A phenylalanine set in a loop marks one end of a binding site on a CUB-like domain-containing protein from Caenorhabditis. From there the site extends across strands bearing tyrosines, an isoleucine and basic side chains. Its partner here is a 68-residue minibinder that meets it with two helices.

Target sequence: MYELNTKMNRFLFLLLASCVLGTSGYRCTNGTQVINPPSDLSKPTFFPSSWNGEDPVPYIEHESPGCFLNVNVPSGYYANVTMFMRLDSSGNYVYYPNRKIFMLQNDDHHPFIFTNPYFKVSVSAANHTGPGTSEFAFKIIWTKFPDVKKNVIDIYKGKPPVAVVPNEDLTTFRGDPSSMMSLIGFSLEDPSMNHLLRQTALFGGDSFNSDYIGTLDQVVKSKQILTTYGNMISVYTFGLNSQINYPLFMGQNFQDARVYNTYEGINIPSTGNHNVYMNGVFGNHLTVTDYNGPEIIKEFITFPSTGTISVYENSISNTTCIATLTSSNYQQQLPLEVKGNMKFYSLIGNGFYEMVLTRDVSRAGRL

Starting binder sequence: MKYERILWHLGIDLKKEVRILKYHVDELAFADQDDEDREFNLDEIEEYMERIKLLINAMQKTVKKIRS

The predicted pose of the binder on its target:
């Protein structure tokens, strides 16, 4: 008997569709919802609490208020948080213990690391509701700080800055006892690894128990130096998978760094020409490149008369300065080969400068 | 001269600064916060307002250069 009942086939398709589309809606509470860690920290925390982490991502229902969550993080632990979101609204954030924000992106499943005492989540109501338009959930794994090797790098006044390739150690930059320490971050050459910047935590001291002072992502985005009240900054990268072989951050004694209003660390890709923009609107600006080999300034797209760019190899001093560029003389000095393990492009003054850098020295000689 | 390119860069910077300012304004207006959080948000608002003024002034000068 090979007669298929059309009603039974439609019913089977409806059953299968229901199983595949078994998403559920939920409502956020009015006002701030406090989420506490469980009494058994070996158990994950889910938001919404009705979600098990394996079913399809639930969605925020029509006419729900926005979700405003304050999540407490216990002392001695950090929250390893995976966000699952697909929202058509804008202005969705996480909020770190240092009160800085990260703007959430759709389909970004890389972890966030939040330390004691808390983090916050702010999600706006979606313009449209349902699967694919108002999906939001997260999973928290509560984790003790790892037992890692400590690597101390002393940087006293007058010493060169030290750039560090990410590794599994807790790196501590230590200055003179009376000095503050400063740090900058480098933008990543491979944008698929950008999540490591927010997974790199910074502490004002020599341990995970020291005050949380931010993420490397916050430093890179701010284009400002990070400082601390004491003489030490410690750095740890969570979830490192050993794919990065170039520096992510550089420590420097604050006494040597404080002359600049803005900073930018850049990893120049190995091929092609790269436009580097130096914005003097906020005052003196320092751009640092960390390639250990020659790079070439090929040209400036813009060079106004309101400032001077000095070029330094390895550190900033009179003896390491290889050129001083002004609007009247820069063309005569190009192409300019810059050597060393770090290059410093120091803008003193104002204006907006755009230069073209390359690591391809074979083409730079053919002007 | 590449003044149009300068204006484009300033526009990108302005967009970033305005987004951060907007966040702090929203937190001040709608979030539950203690006195310390409120003062932090006010300080950030004032800082970003000053940064935005500097960017707008630079953009105005750049527009004048484009027109000359």

All structures and effects on binding described here are computed estimates, and none has been tested by experiment. Each design is made from, and compared with, the baseline, meaning the best binder up to that point.

The first design carries Tyr23Gly, in helix 1 of the binder, where the tyrosine rests against the target's Tyr93, Tyr95 and Ile101. Introduce this substitution and what you get is a predicted improvement in binding, so Gly23 enters the baseline. The glycine only grazes Tyr93 and Ile101, while the binder's Glu27 now lies against Tyr95. The ring may have been crowding this surface, and its removal could let the helix settle more comfortably.

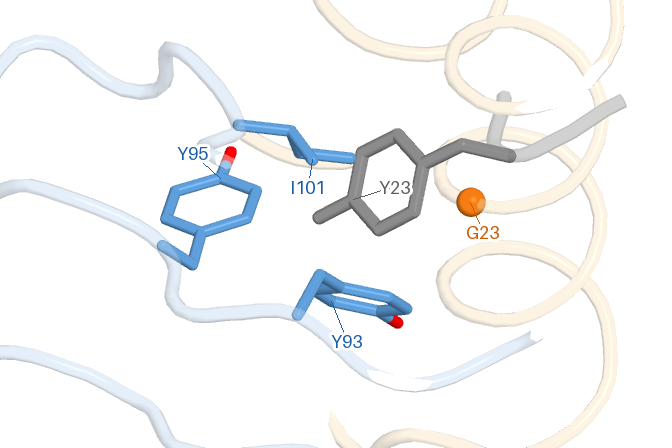
Tyr23Gly, with the old side chain in gray, the new residue in orange and the target's Tyr93, Tyr95 and Ile101 in blue. Throughout, dashed lines are the polar contacts of just the one model drawn; the text goes by what most predictions agree on, which may be fewer bonds.

In helix 2, Arg51Asp replaces an arginine that leans on the loop phenylalanine, the target's Phe282. As a result, predicted affinity drops, and Arg51 stays. Aspartate still touches Phe282, but its short, anionic side chain is probably a poorer partner for an aromatic face than a long, cationic one.

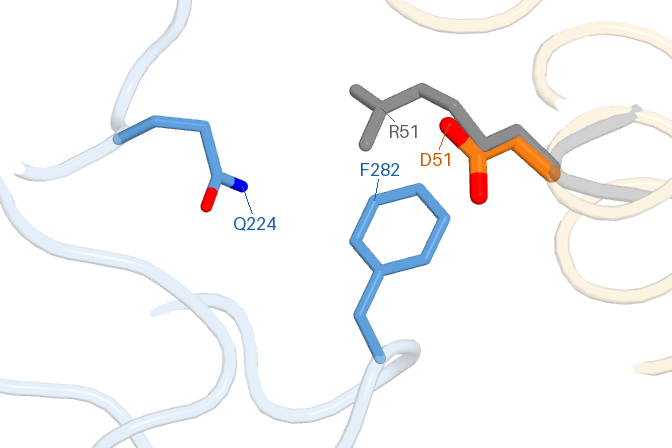
Arg51Asp beside the target's Gln224 and Phe282.

Phe40Glu exchanges a helix 2 ring that lies along the target's Arg99 and Lys100 for an acid. Modeled affinity after the substitution is about the same, and the baseline keeps Phe40. Glutamate forms a salt bridge with Arg99, but the binder's Glu36 loses its own bridge to that arginine, which suggests that one ion pair has simply been traded for another.

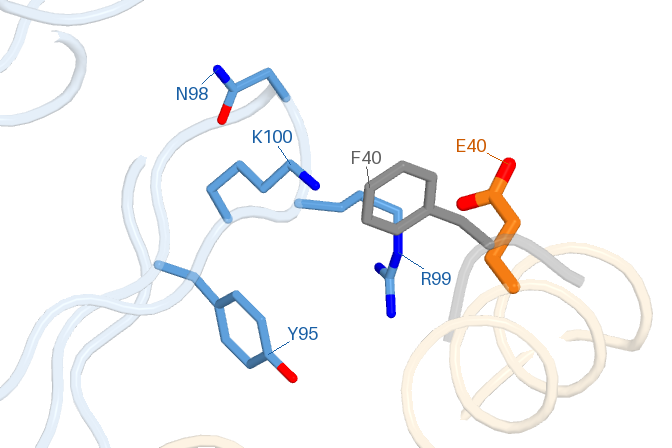
Phe40Glu with the target's Tyr95, Asn98, Arg99 and Lys100.

His24Tyr enlarges a helix 1 side chain in contact with the target's Ile101. The model reports improved binding, and Tyr24 joins Gly23 in the baseline. The tyrosine stays against Ile101 and adds hydrogen bonds to the target backbone at Arg99 and Ile101. Its greater reach likely brings a hydroxyl to the strand while the ring preserves the nonpolar contact.

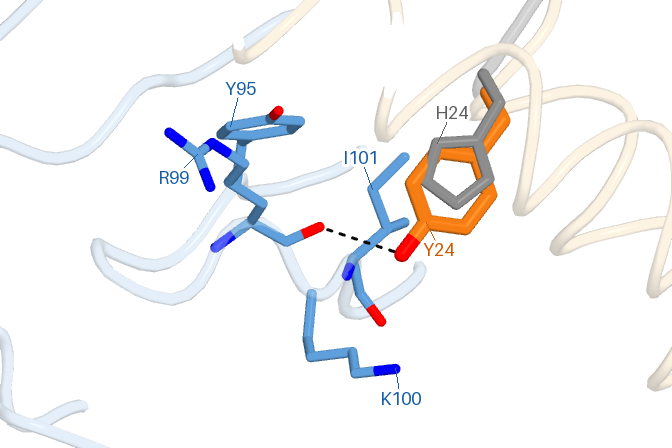
His24Tyr among the target's Tyr95, Arg99, Lys100 and Ile101.

Phe40Tyr adds a hydroxyl to the binder ring that sits on the target's Arg99. Introduce it and predicted binding declines, so it is set aside. Tyrosine keeps the Arg99 contact, and the binder's Arg19 gains hydrogen bonding to the target's Asn92, but the binder's Glu27 loses its hydrogen bond to the target's Tyr93. These mixed changes give no clear explanation.

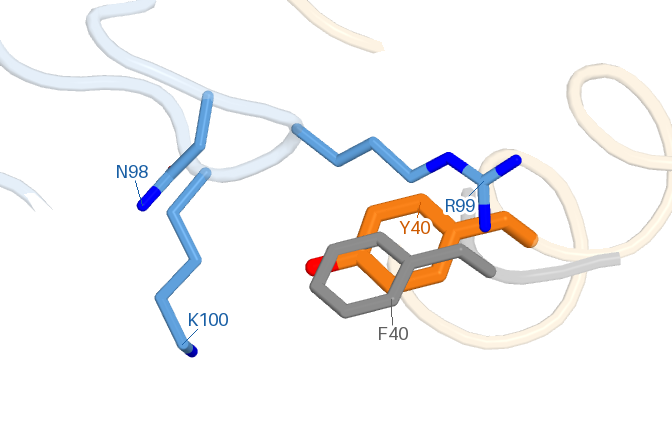
Phe40Tyr next to the target's Asn98, Arg99 and Lys100.

Asp37Lys reverses the charge of a helix 2 residue that forms a salt bridge with the target's Arg99 and a hydrogen bond with its Tyr118. As a result, a great deal of predicted affinity is lost, and Asp37 is retained. The binder can no longer be placed reliably, so the lysine's contacts are unknown. Repulsion from the target's Arg99 and nearby Lys120 is a plausible cause.

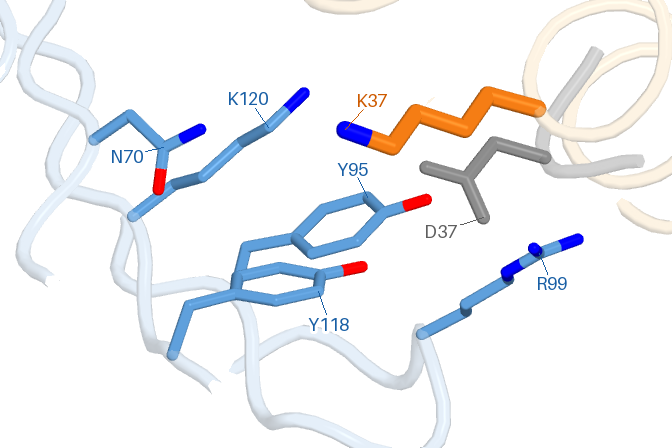
Asp37Lys with the target's Tyr95, Arg99, Tyr118 and Lys120.

Arg51Tyr puts an aromatic ring where the binder's arginine meets the target's Phe282. Computed affinity after this change is reduced, and the baseline stands. Tyrosine maintains the Phe282 contact and even adds a hydrogen bond to the target's Gln224, so the contacts alone do not explain the decline. Taken with the aspartate result, it suggests that arginine's positive charge or flexible length matters here.

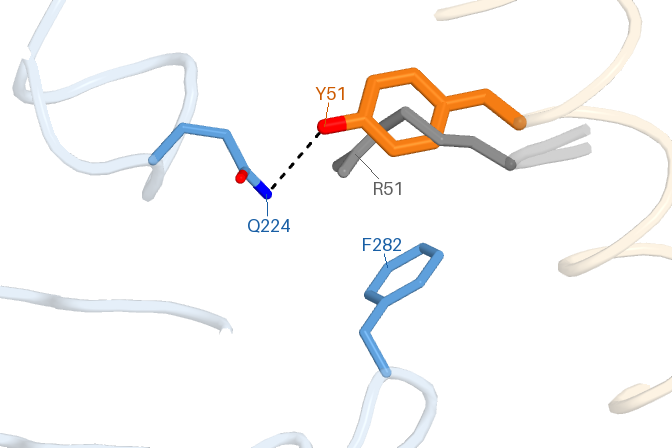
Arg51Tyr beside the target's Gln224 and Phe282.

Gly23Trp places the largest side chain at a binder position that only brushes the target's Tyr93 and Ile101. The model indicates severely impaired binding, and Gly23 stays. Tryptophan lies against the target's Ile101 and Met103, but the binder's Arg19 loses its hydrogen bond to the backbone of the target's Leu104, and the binder's Lys2 leaves the target's Thr302. As with the original tyrosine, bulk here seems to disturb the seating of the helix.

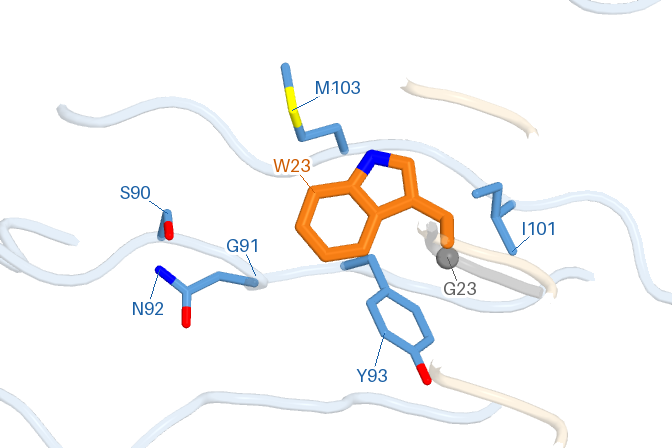
Gly23Trp and the surrounding target residues, including Tyr93, Ile101 and Met103.

Leu55Gly removes a helix 2 side chain that nestles against the target's Val281 and Phe282. Make this substitution and you get a decline in modeled binding, so the leucine is kept. Glycine makes no lasting contact with the target. Lost hydrophobic contact is the likely cost, perhaps compounded by glycine's tendency to loosen a helix.

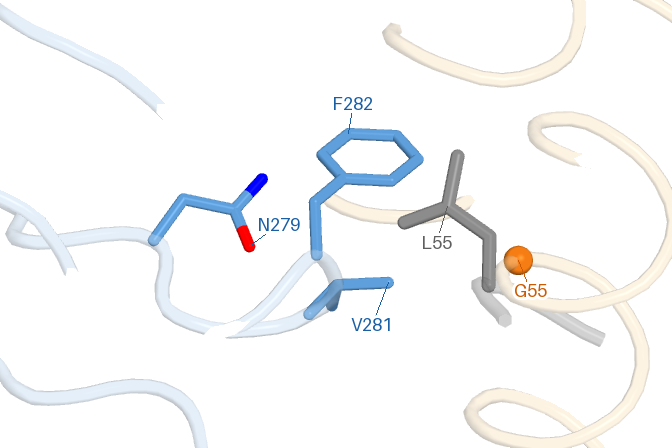
Leu55Gly facing the target's Asn279, Val281 and Phe282.

The next design is Asp13Met + Asp37Glu + Phe40Asn. In the baseline, Asp13 of helix 1 hydrogen bonds to the target's Asn279, Asp37 engages the target's Arg99 and Tyr118, and Phe40 rests on the same arginine. As a result of the combined substitutions, predicted affinity is gained, and all three enter the baseline.

Met13 lies against the target's Asn279 and Phe282. Glu37 keeps the Tyr118 hydrogen bond and moves its salt bridge to the target's Lys120. Asn40 stays against Arg99 while hydrogen bonding to its backbone and to the target's Tyr95. More nonpolar cover for Phe282 and a richer polar network could both help, but no single substitution can be given the credit.

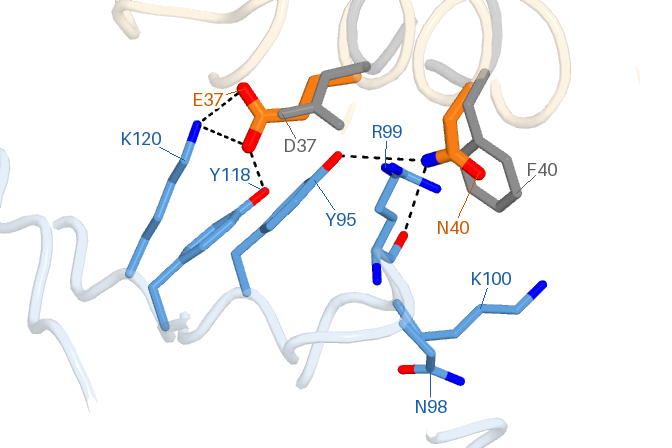
Asp37Glu + Phe40Asn with the target's Tyr95, Arg99, Tyr118 and Lys120.

Gln33Phe alters the loop between the binder's helices, where glutamine lightly touches the target's Lys120. Expected affinity after the substitution is lower, and Gln33 remains. The phenylalanine finds no stable partner, and the binder shifts on the target. Some contacts form elsewhere, but its Glu27 loses a salt bridge to Lys120 and its Asp32 a hydrogen bond to the target's Thr32, which may account for the decline.

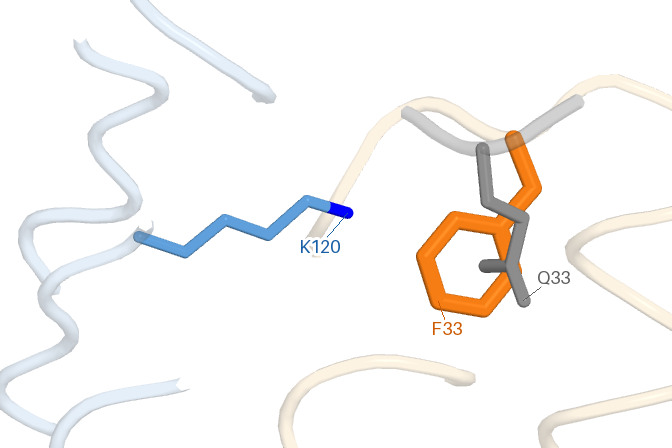
Gln33Phe near the target's Lys120.

His9Tyr + Gly23Trp + Asn40Trp enlarges side chains on both binder helices. His9 contacts the target's Tyr277 and Phe352, Gly23 skims its Tyr93, Ile101 and Met103, and Asn40 hydrogen bonds to its Tyr95 and the backbone of Arg99. The model returns greatly impaired binding, and none of these substitutions is kept. No trustworthy arrangement of the complex emerges. Trp23 is a reasonable suspect because it is harmful alone, though the other two may contribute.

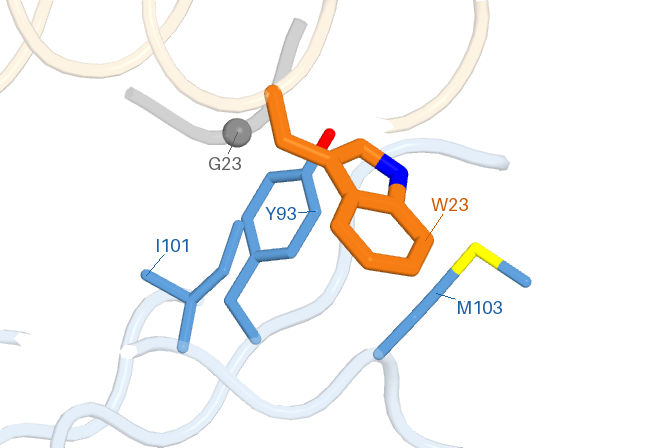
Gly23Trp from the combined design, with the target's Tyr93, Ile101 and Met103.

Glu36Asp shortens a helix 2 acid that forms a salt bridge with the target's Arg99. Introduce it and there is essentially no shift in predicted binding, so Glu36 stays in the baseline. Aspartate hardly reaches Arg99, which implies that this particular bridge contributes little.

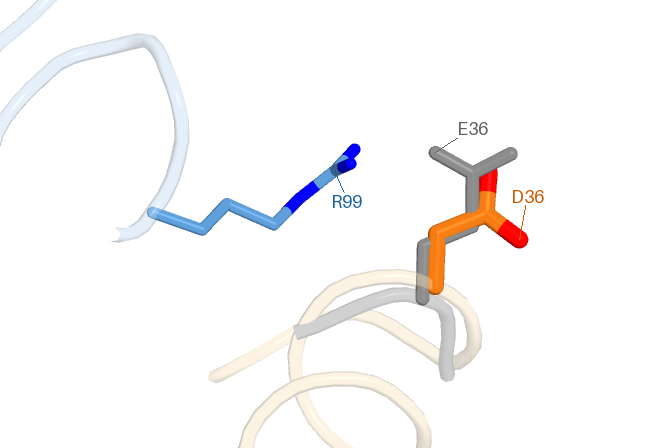
Glu36Asp beside the target's Arg99.

Leu55Ala trims the binder leucine that covers the target's Val281 and Phe282. As a result, computed affinity falls, and Leu55 is retained. Alanine makes only glancing contact with Val281. Since alanine suits a helix well, the declines with both alanine and glycine point to missing hydrophobic bulk more than to helix stability.

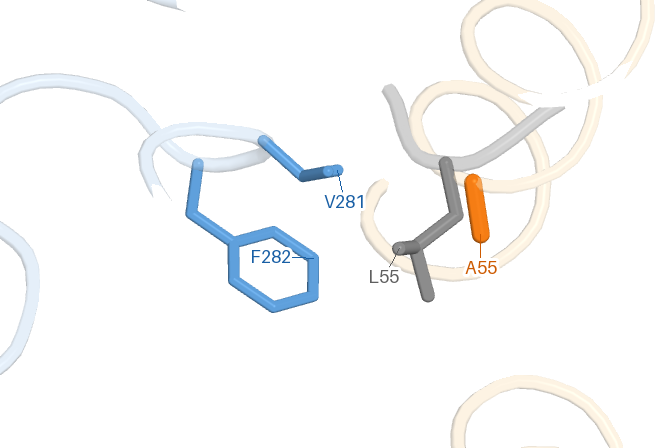
Leu55Ala facing the target's Val281 and Phe282.

The best design overall carries Asp13Met + Tyr23Gly + His24Tyr + Asp37Glu + Phe40Asn. It is predicted to bind far better than the starting binder, and its interface is modeled with confidence.

Final binder sequence: MKYERILWHLGIMLKKEVRILKGYVDELAFADQDDEERENNLDEIEEYMERIKLLINAMQKTVKKIRS

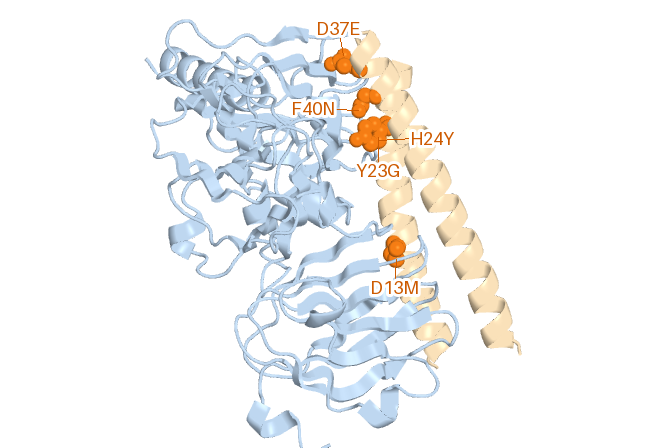
The whole final complex, with the target in pale blue, the binder in pale orange and the side chains that differ from the start as orange spheres.

The predictions favor a binder that treats each part of this site differently. Around the target's Val281 and Phe282, they favor substantial side chains: leucine at binder position 55, arginine at 51 and, as part of a combined change, methionine at 13. Over the target's Tyr93 and Ile101, they favor a glycine at 23 next to a tyrosine at 24 that can reach the strand backbone. Toward the target's Tyr95, Arg99, Tyr118 and Lys120, they favor acids and hydrogen bonding partners, above all an acid at 37, accompanied in the best design by Glu27 and Asn40. The salt bridge from position 36 appears dispensable.

The changes to avoid, on the same predictions, are chiefly a large ring at binder position 23 and a positive charge at 37, followed by a small residue at 55, aspartate or tyrosine at 51, tyrosine at 40 and phenylalanine at 33.